# Minibinder design against the exodeoxyribonuclease 7 small subunit

Target, the exodeoxyribonuclease 7 small subunit from Planctomycetia: MSGKADHTFVDPGMSFEEARAEMARIIESIESGRAGLEESVALSERGAALYRHCRAILDRAEQRFTDLTGQMQAGEPDRRG

Starting minibinder: QKILSKKELKKAIKKLKKLIKKHPGSKAAELIKEAADSIEKAVEKLDEDDLDEETKKKKLKAITEALELGERLFRAIISNEKQKKKLKKAKNQ

Computed backbone of the complex, before any changes:
């Protein structure tokens, strides 16, 4: 139960593989019918946010793949509310 | 395992946009349209970035898989919208 209250927040440091895996789980949850309607809508919104995150990673030329130099991108901008 | 070329990805994006037009005004269509536009830009940037051939292939594979997941997400959201309509009808009885 790591998610706090924001279902659309995606950690800017989340990897492409992590986002893809969570998307697949979200889709399965909706397709199985176990989630209620309100939960399915929220999951769909998170799924879309994860999808956009995946595209943004690919658009930025994958500097995340060189994680050995992660200190170049440490301290990502955050939006704590 | 299916890796689409840049041209094939652009064709797939166009097909997705056509499907989205069939469902105007839905939340699913808007979300997927924004994602499709972002994928289209990422595909165009593949040629602008100085990427080696192996990295380019990995990106093409990832984009292809994301497109397939996007189509599944789109279908799931449409199914949710159909269920929402069914529940509204049942509650009105």
């Amino acid at each position: 139960m790591s998610g706090k209250a924001d279902h659309t927040f995606v950690d800017p440091g989340m990897s492409f593989e992590e986002a893809r895996a969570e998307m697949a789980r979200i889709i399965e949850s909706i397709e199985s019918g176990r989630a209620g309607l309100e939960e399915s809508v929220a999951l769909s919104e998170r799924g879309a946010a994860l999808y956009r995150h995946c595209r943004a990673i690919l658009d930025r030329a994958e500097q995340r793949f060189t994680d050995l130099t992660g200190q170049m991108q440490a301290g990502e901008p955050d939006r704590r509310g | 395992q299916k890796i689409l070329s840049k041209k094939e990805l652009k064709k797939a994006i166009k097909k997705l946009k056509k499907l989205i037009k069939k469902h105007p005004g839905s939340k699913a269509a808007e979300l997927i349209k924004e994602a499709a536009d972002s994928i289209e830009k990422a595909v165009e940037k593949l040629d602008e970035d100085d990427l080696d051939e192996e990295t380019k292939k990995k990106k093409l594979k990832a984009i292809t898989e994301a497109l397939e997941l996007g189509e599944r997400l789109f279908r799931a959201i449409i199914s949710n919208e159909k269920q929402k309509k069914k529940l509204k009808k049942a509650k009105n009885q």

All structures and outcomes described here are computed predictions, and none comes from an experiment.

## Contacts with the target's charged residues

Trial 1 makes the replacement E65R in the starting design, which serves as the current lead. Binder E65, on helix 3, forms a salt bridge with target R20. The replacement is predicted to impair binding. The variant cannot be placed reliably on the target, plausibly because an attractive pair has become two positive charges facing each other.

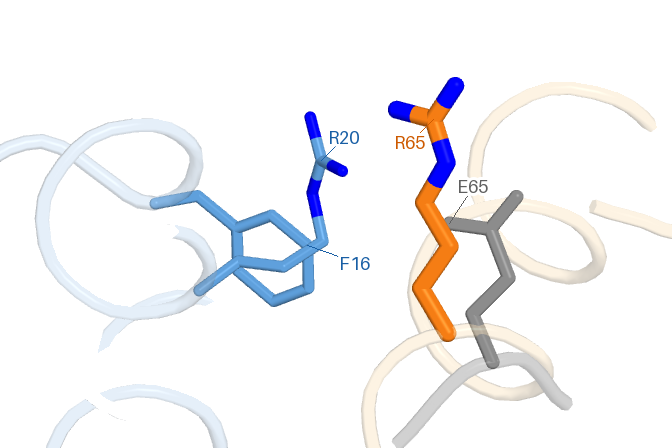
Binder E65R near target F16 and R20, with the old side chain gray, the new one orange and target residues blue, as in all close-ups. Dashes in these pictures mark polar contacts in a single prediction; the text counts only contacts that most of the models share.

Trial 2 combines L31D on helix 2 with T55S on helix 3. Binder L31 rests against target A48, while T55 only grazes target E62. Computed binding is essentially unchanged, and the current lead stays. D31 lies against target R52, and S55 finds no steady partner. Binder I32 gains contact with target Y51 as binder E34 loses its salt bridge to R52, so gains and losses may cancel.

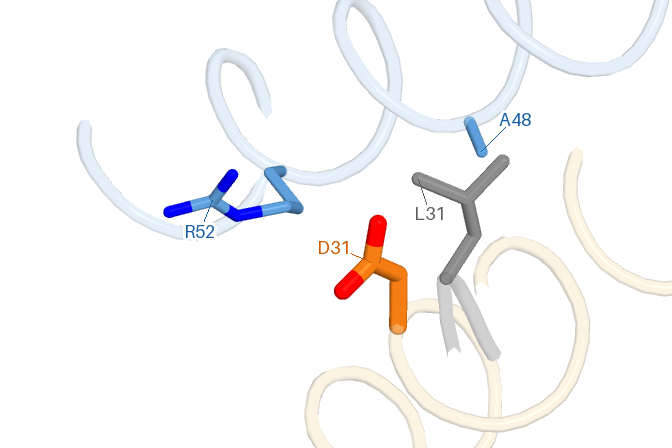
Binder L31D beside target A48 and R52.

Trial 3 pairs D49Q with T55D. Binder D49, on helix 2, has no steady target contact, and T55 sits at the fringe of target E62. The pair is expected to enhance affinity and becomes the current lead. Q49 brushes target A61, D55 has no consistent partner, and binder F-free helix 3 gains a contact between L73 and target A48. These small shifts do not clearly explain the gain.

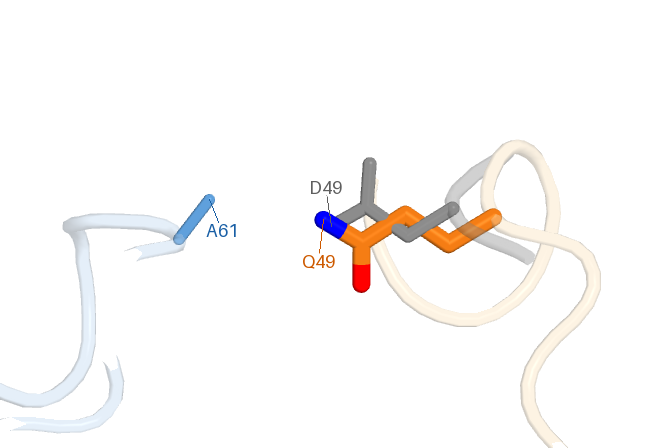
Binder D49Q near target A61, with the old binder laid onto the new pose.

## The helix 3 face and its neighbours

Trial 4 tests A66M alone. Binder A66, midway along helix 3, makes only glancing contact with target Y51 and L58. The replacement is predicted to stabilize the complex and is carried forward. M66 packs against target F16, Y51, C54 and R55, with a backbone hydrogen bond to Y51. The long, flexible side chain probably fills a largely nonpolar hollow that alanine leaves empty.

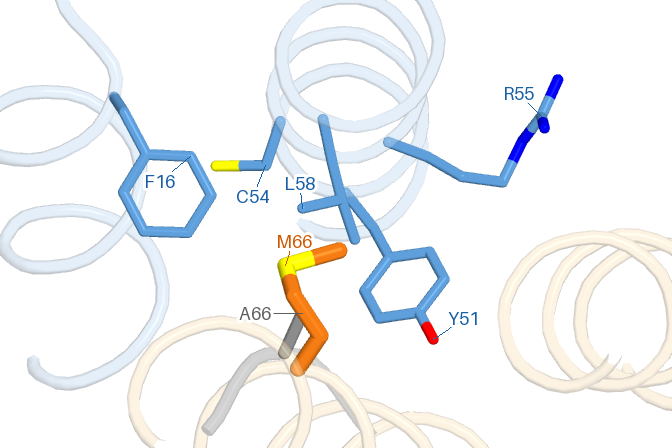
Binder A66M among target F16, Y51, C54, R55 and L58.

Trial 5 introduces L73Q further along helix 3, where the leucine lies against target I27, G47, A48 and Y51. Computed binding goes down sharply, and the replacement is dropped. Q73 hydrogen-bonds to the backbone of target S44, but of the leucine's partners it keeps only G47. One hydrogen bond seems to be poor compensation for putting an amide into a hydrophobic site.

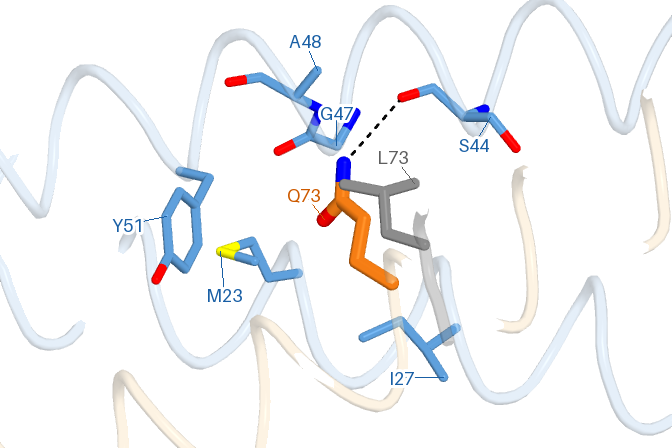
Binder L73Q with target M23, I27, S44, G47, A48 and Y51.

Trial 6 joins S38K on helix 2 with N80Q on helix 3. Binder S38 touches and hydrogen-bonds to target R55. Binder N80 contacts target S40 and V41, with hydrogen bonds to the S40 backbone and to S44. The pair is predicted to destabilize the complex severely and is set aside. No dependable pose emerges. Lysine might repel R55, and the longer glutamine might miss asparagine's hydrogen bonds, but the effects cannot be separated.

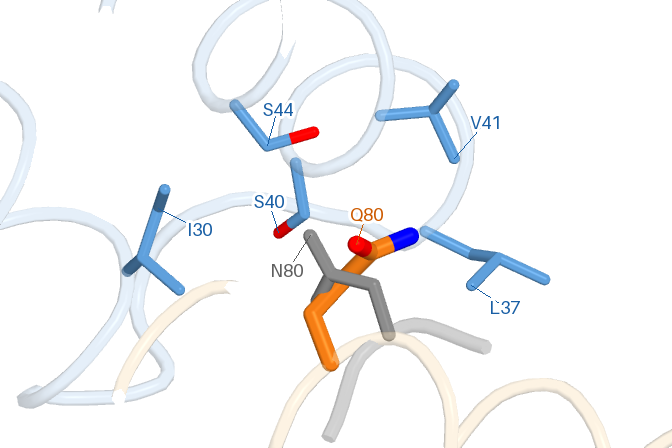
Binder N80Q near target I30, L37, S40, V41 and S44.

Trial 7 makes L31Y and R72K. In the current lead, binder L31 touches target A48, Y51 and R52, while R72 on helix 3 leans on target I27 and forms a salt bridge with target E31. The variant is expected to reduce affinity greatly and is not kept. Y31 retains only A48, and K72 retains I27 without the salt bridge. Lysine preserves the charge but lacks arginine's reach and broad tip, although the bulky tyrosine could matter as much.

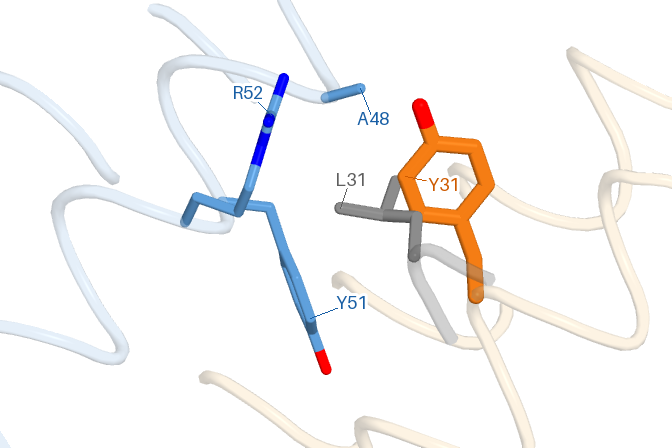
Binder L31Y beside target A48, Y51 and R52.

Trial 8 combines E65D and N80L. Binder E65 lies against target R20 in a salt bridge, and N80 makes its polar contacts with target S40 and S44 while touching V41. Together the replacements are predicted to improve binding, and both enter the current lead. D65 preserves the pairing with R20, while L80 trades hydrogen bonds for packing against target I30 and S40. Added nonpolar burial is a plausible cause, but neither replacement is tested alone.

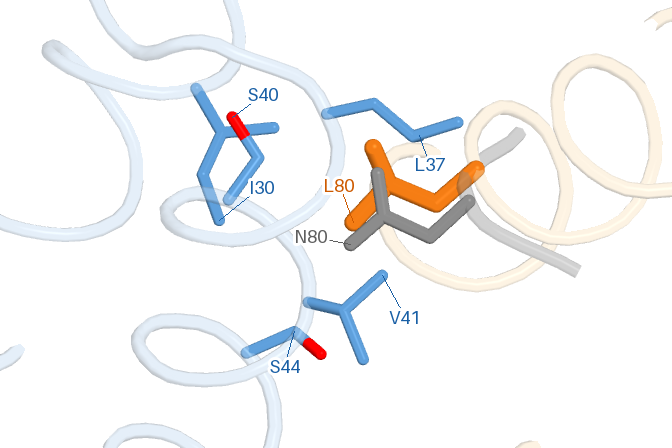
Binder N80L with target I30, L37, S40, V41 and S44.

## The flanks near target R55 and E31

Trial 9 brings together A35N and R72A. Binder A35, on helix 2, sits against target Y51, and R72 contacts target I27 and E31. Computed binding goes down steeply, so the current lead stands. N35 adds a hydrogen bond to target R55, but A72 cannot form the salt bridge. Binder A62 also loses target F16, and binder L69 loses I27, suggesting that the disturbance spreads along helix 3.

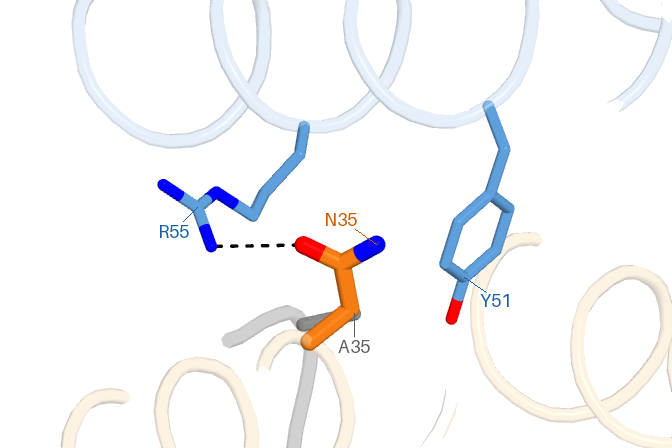
Binder A35N next to target Y51 and R55.

Trial 10 makes A35E, S38T and A76T. Binder A35 touches target Y51, S38 touches target R55 and hydrogen-bonds to target D59, and A76 on helix 3 meets target I30. The set is predicted to impair binding and is discarded. E35 gains a salt bridge with R55, T38 loses the hydrogen bond, and T76 stays on I30. Binder L31 and I32 both lose Y51, perhaps because the larger side chains hold helix 2 away from that ring.

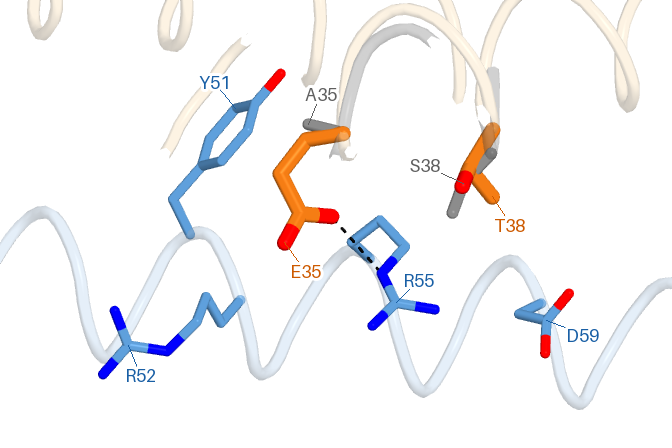
Binder A35E and S38T with target Y51, R52, R55 and D59.

Trial 11 pairs R72K with K84P. Binder R72 contacts target I27 and E31, and K84, toward the end of helix 3, rests on target L37. A large drop in affinity is expected, and neither replacement is kept. The modelled placement of the binder becomes unreliable. Proline lacks the backbone NH that a helix needs and may distort helix 3, though the lysine could also contribute.

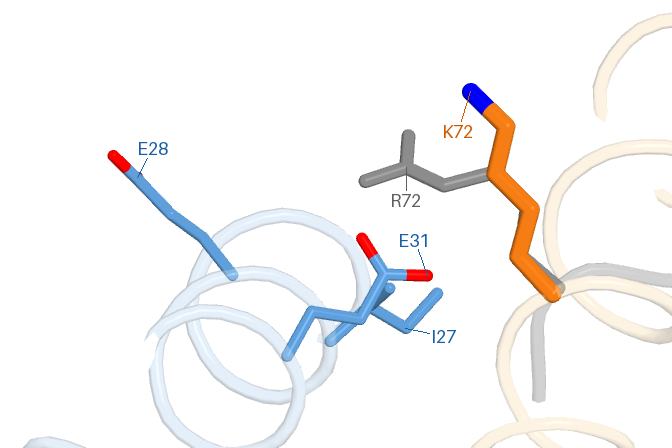
Binder R72K near target I27, E28 and E31.

## The middle of helix 3

Trial 12 tests L69I alone. Binder L69 nestles against target R20, M23, A24 and I27. This chemically modest replacement is predicted to destabilize the complex strongly, and the current lead is retained. I69 gains target Y51 but loses R20. Elsewhere, binder L31 loses Y51, E34 loses a salt bridge to target R55, and A62 loses target F16. With these neighbours, isoleucine's branch near the backbone may shift how the helices sit.

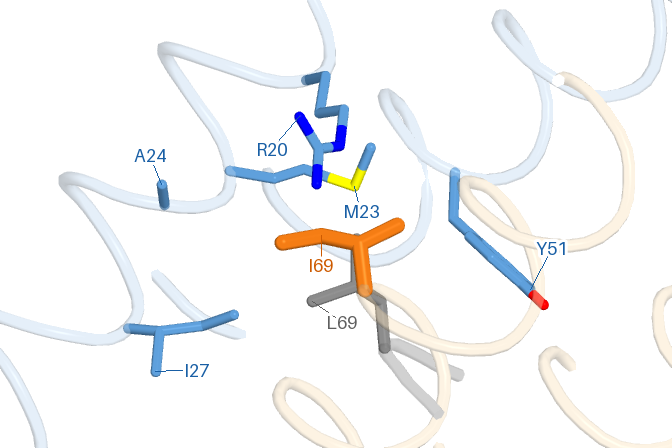
Binder L69I among target R20, M23, A24, I27 and Y51.

Trial 13 combines A62L, L69I and L73F along one face of helix 3. Binder A62 touches target F16, L69 touches target R20, M23, A24 and I27, and L73 touches target I27 and G47. Computed binding goes up, and this variant becomes the current lead.

L62 spans target F16 and L58, I69 reaches Y51 while keeping all of leucine's partners, and F73 spreads over M23, I27, S44, G47 and A48. The gain comes despite the loss of the salt bridge between binder R72 and target E31. Since L69I is unfavorable alone, one or both larger neighbours probably create packing that accommodates it.

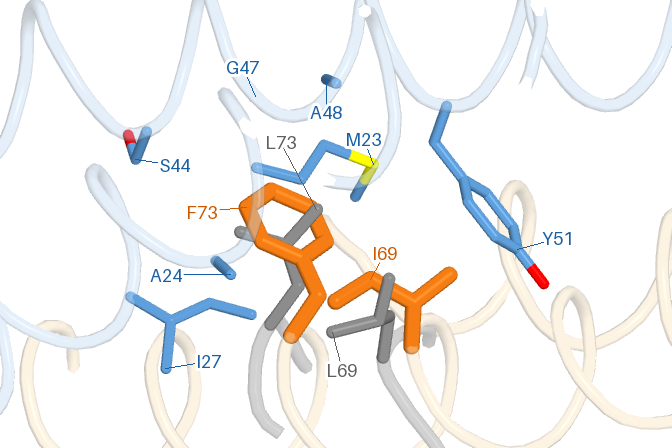
Binder L69I and L73F with target M23, A24, I27, S44, G47, A48 and Y51.

Trial 14 introduces S38Q, D65Y and G70R. Binder S38 hydrogen-bonds to target D59, and G70 just brushes target Y51. Binder D65 touches target F16 and pairs with R20, close to the like charge of target E17. The combination is predicted to impair binding severely and is dropped. No trustworthy pose is found. Tyrosine removes the charge that complements R20, and arginine may crowd Y51, but no single cause can be assigned.

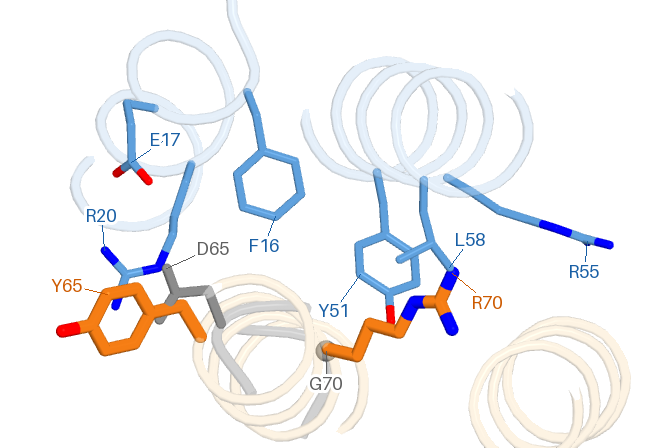
Binder D65Y and G70R near target F16, E17, R20, Y51, R55 and L58, with the variant laid onto the earlier design's pose.

## Helix 2 and the patch around target E62

Trial 15 makes L31Y, Q49M and E68D. Binder L31 touches target A48, Y51 and R52, Q49 now hydrogen-bonds to target E62, and E68 on helix 3 forms a salt bridge with target R20. These replacements are expected to reduce affinity, leaving the current lead in place. Y31 again keeps only A48, while D68 holds its salt bridge. M49 lies against target F65, and E62 loses its links to binder positions 42, 49 and 59. Poorer contact at either end of helix 2 could be responsible.

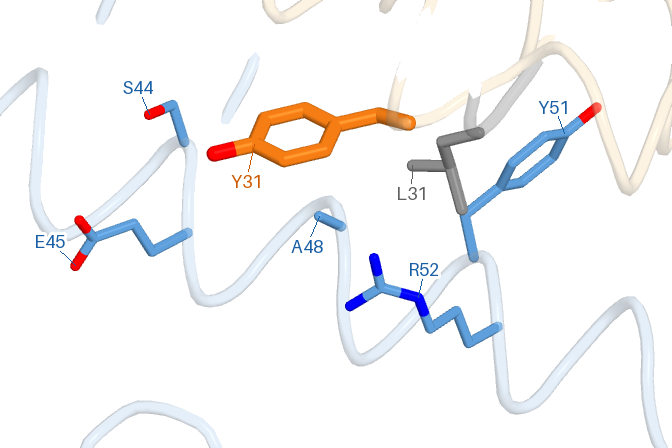
Binder L31Y with target S44, E45, A48, Y51 and R52.

Trial 16 pairs A35E with K59H. Binder A35 rests on target Y51, while K59 on helix 3 forms a salt bridge with target E62 and lies along target F65. Computed binding goes down markedly, and the pair is not adopted. E35 again pairs with target R55. H59 touches E62 and F65 without a salt bridge, and binder A42 and Q49 lose E62. The shorter, mostly neutral histidine may loosen this patch, though A35E could share the cost.

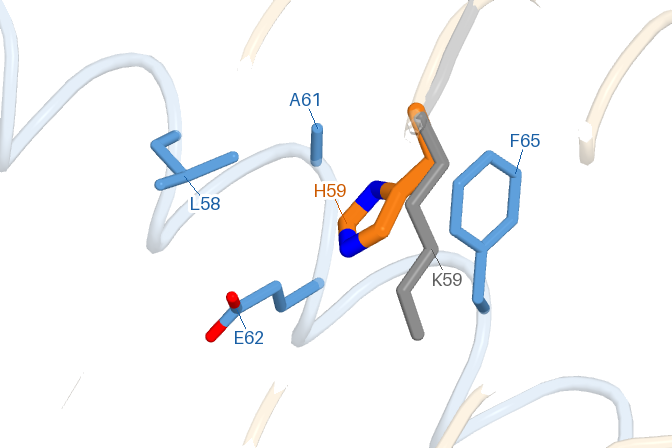
Binder K59H beside target L58, A61, E62 and F65.

## The surface around target I27

Trial 17 combines I39M and I69F. Binder I39, on helix 2, skims target L58, and I69 packs against target R20, M23, A24, I27 and Y51. The pair is predicted to destabilize the complex and is left out. M39 remains marginal. F69 gains target F16 and C54 but gives up A24 and I27, and binder A76 also loses I27. The ring may be too large for the isoleucine's site, turning instead toward the hollow that binder M66 already uses.

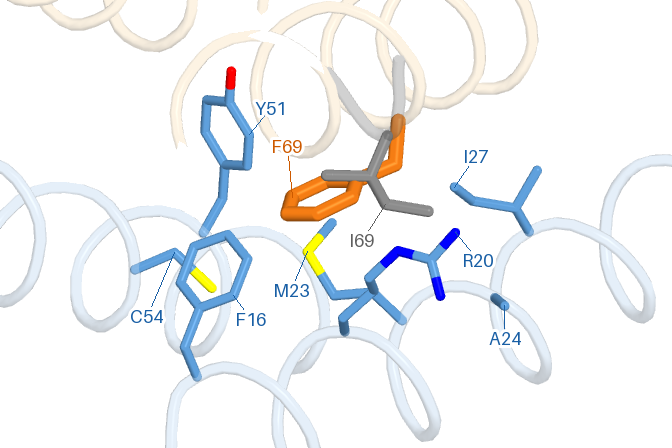
Binder I69F among target F16, R20, M23, A24, I27, Y51 and C54.

Trial 18 tests A76F alone. Binder A76 lies against target I27 and E31. The replacement is expected to reduce affinity, so alanine stays. F76 contacts target I27, I30 and S44, but binder I69 loses I27. The ring probably gains its own contacts at the expense of neighbouring packing.

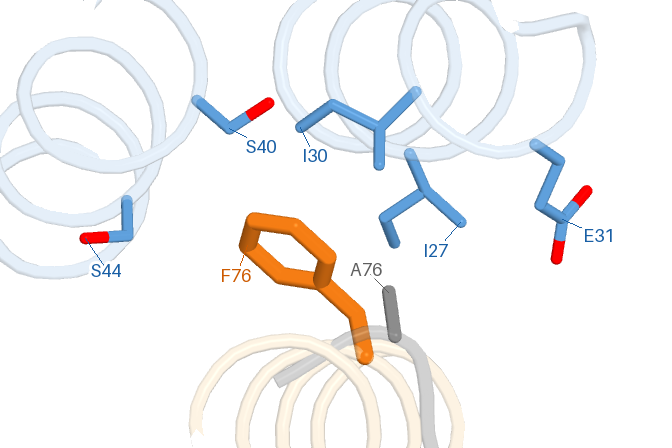
Binder A76F with target I27, I30, E31, S40 and S44.

## What the target asks of a binder

The best design comes from trial 13 and carries D49Q, T55D, A62L, E65D, A66M, L69I, L73F and N80L. It is predicted to bind far better than the starting design, with a confidently modelled interface.

Final minibinder: QKILSKKELKKAIKKLKKLIKKHPGSKAAELIKEAADSIEKAVEKLDEQDLDEEDKKKKLKLITDMLEIGERFFRAIISLEKQKKKLKKAKNQ

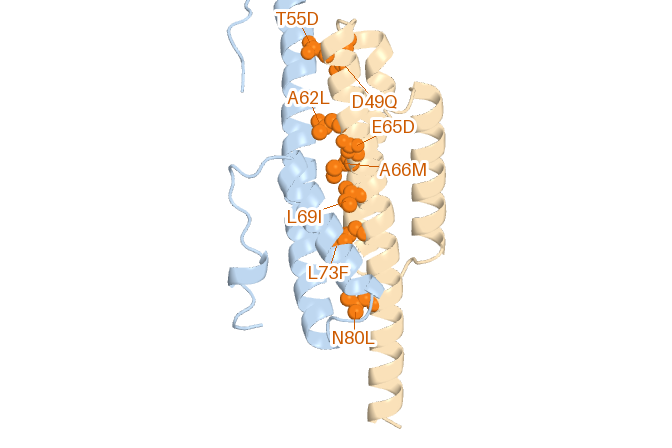
The whole final complex, with the target pale blue, the binder pale orange and side chains that differ from the start as orange spheres.

The predictions favor a hydrophobic stripe along binder helix 3. L62 and M66 cover target F16, with M66 also reaching Y51 and C54. I69 and F73 cover target M23 and I27, and L80 meets target S40 and V41. The clearest isolated evidence supports methionine at binder position 66 and a nonpolar residue at 73. Isoleucine at 69 is favored only in the company of L62 and F73, and position 76 prefers alanine to a bulky ring.

At the edges, the predictions favor an acidic residue at binder position 65, facing target R20 alongside binder E68. With less certainty, since they change only in combinations, they support keeping binder K59 and Q49 by target E62, L31 and a small A35 against target Y51, and S38 near target D59. Every variant replacing binder R72 fares poorly, although its salt bridge is absent from the best design.

The predictions argue against a positive charge facing target R20, polar residues inside the hydrophobic stripe and, more tentatively, proline in helix 3. New hydrogen bonds, salt bridges or aromatic contacts do not appear to pay when they displace existing packing.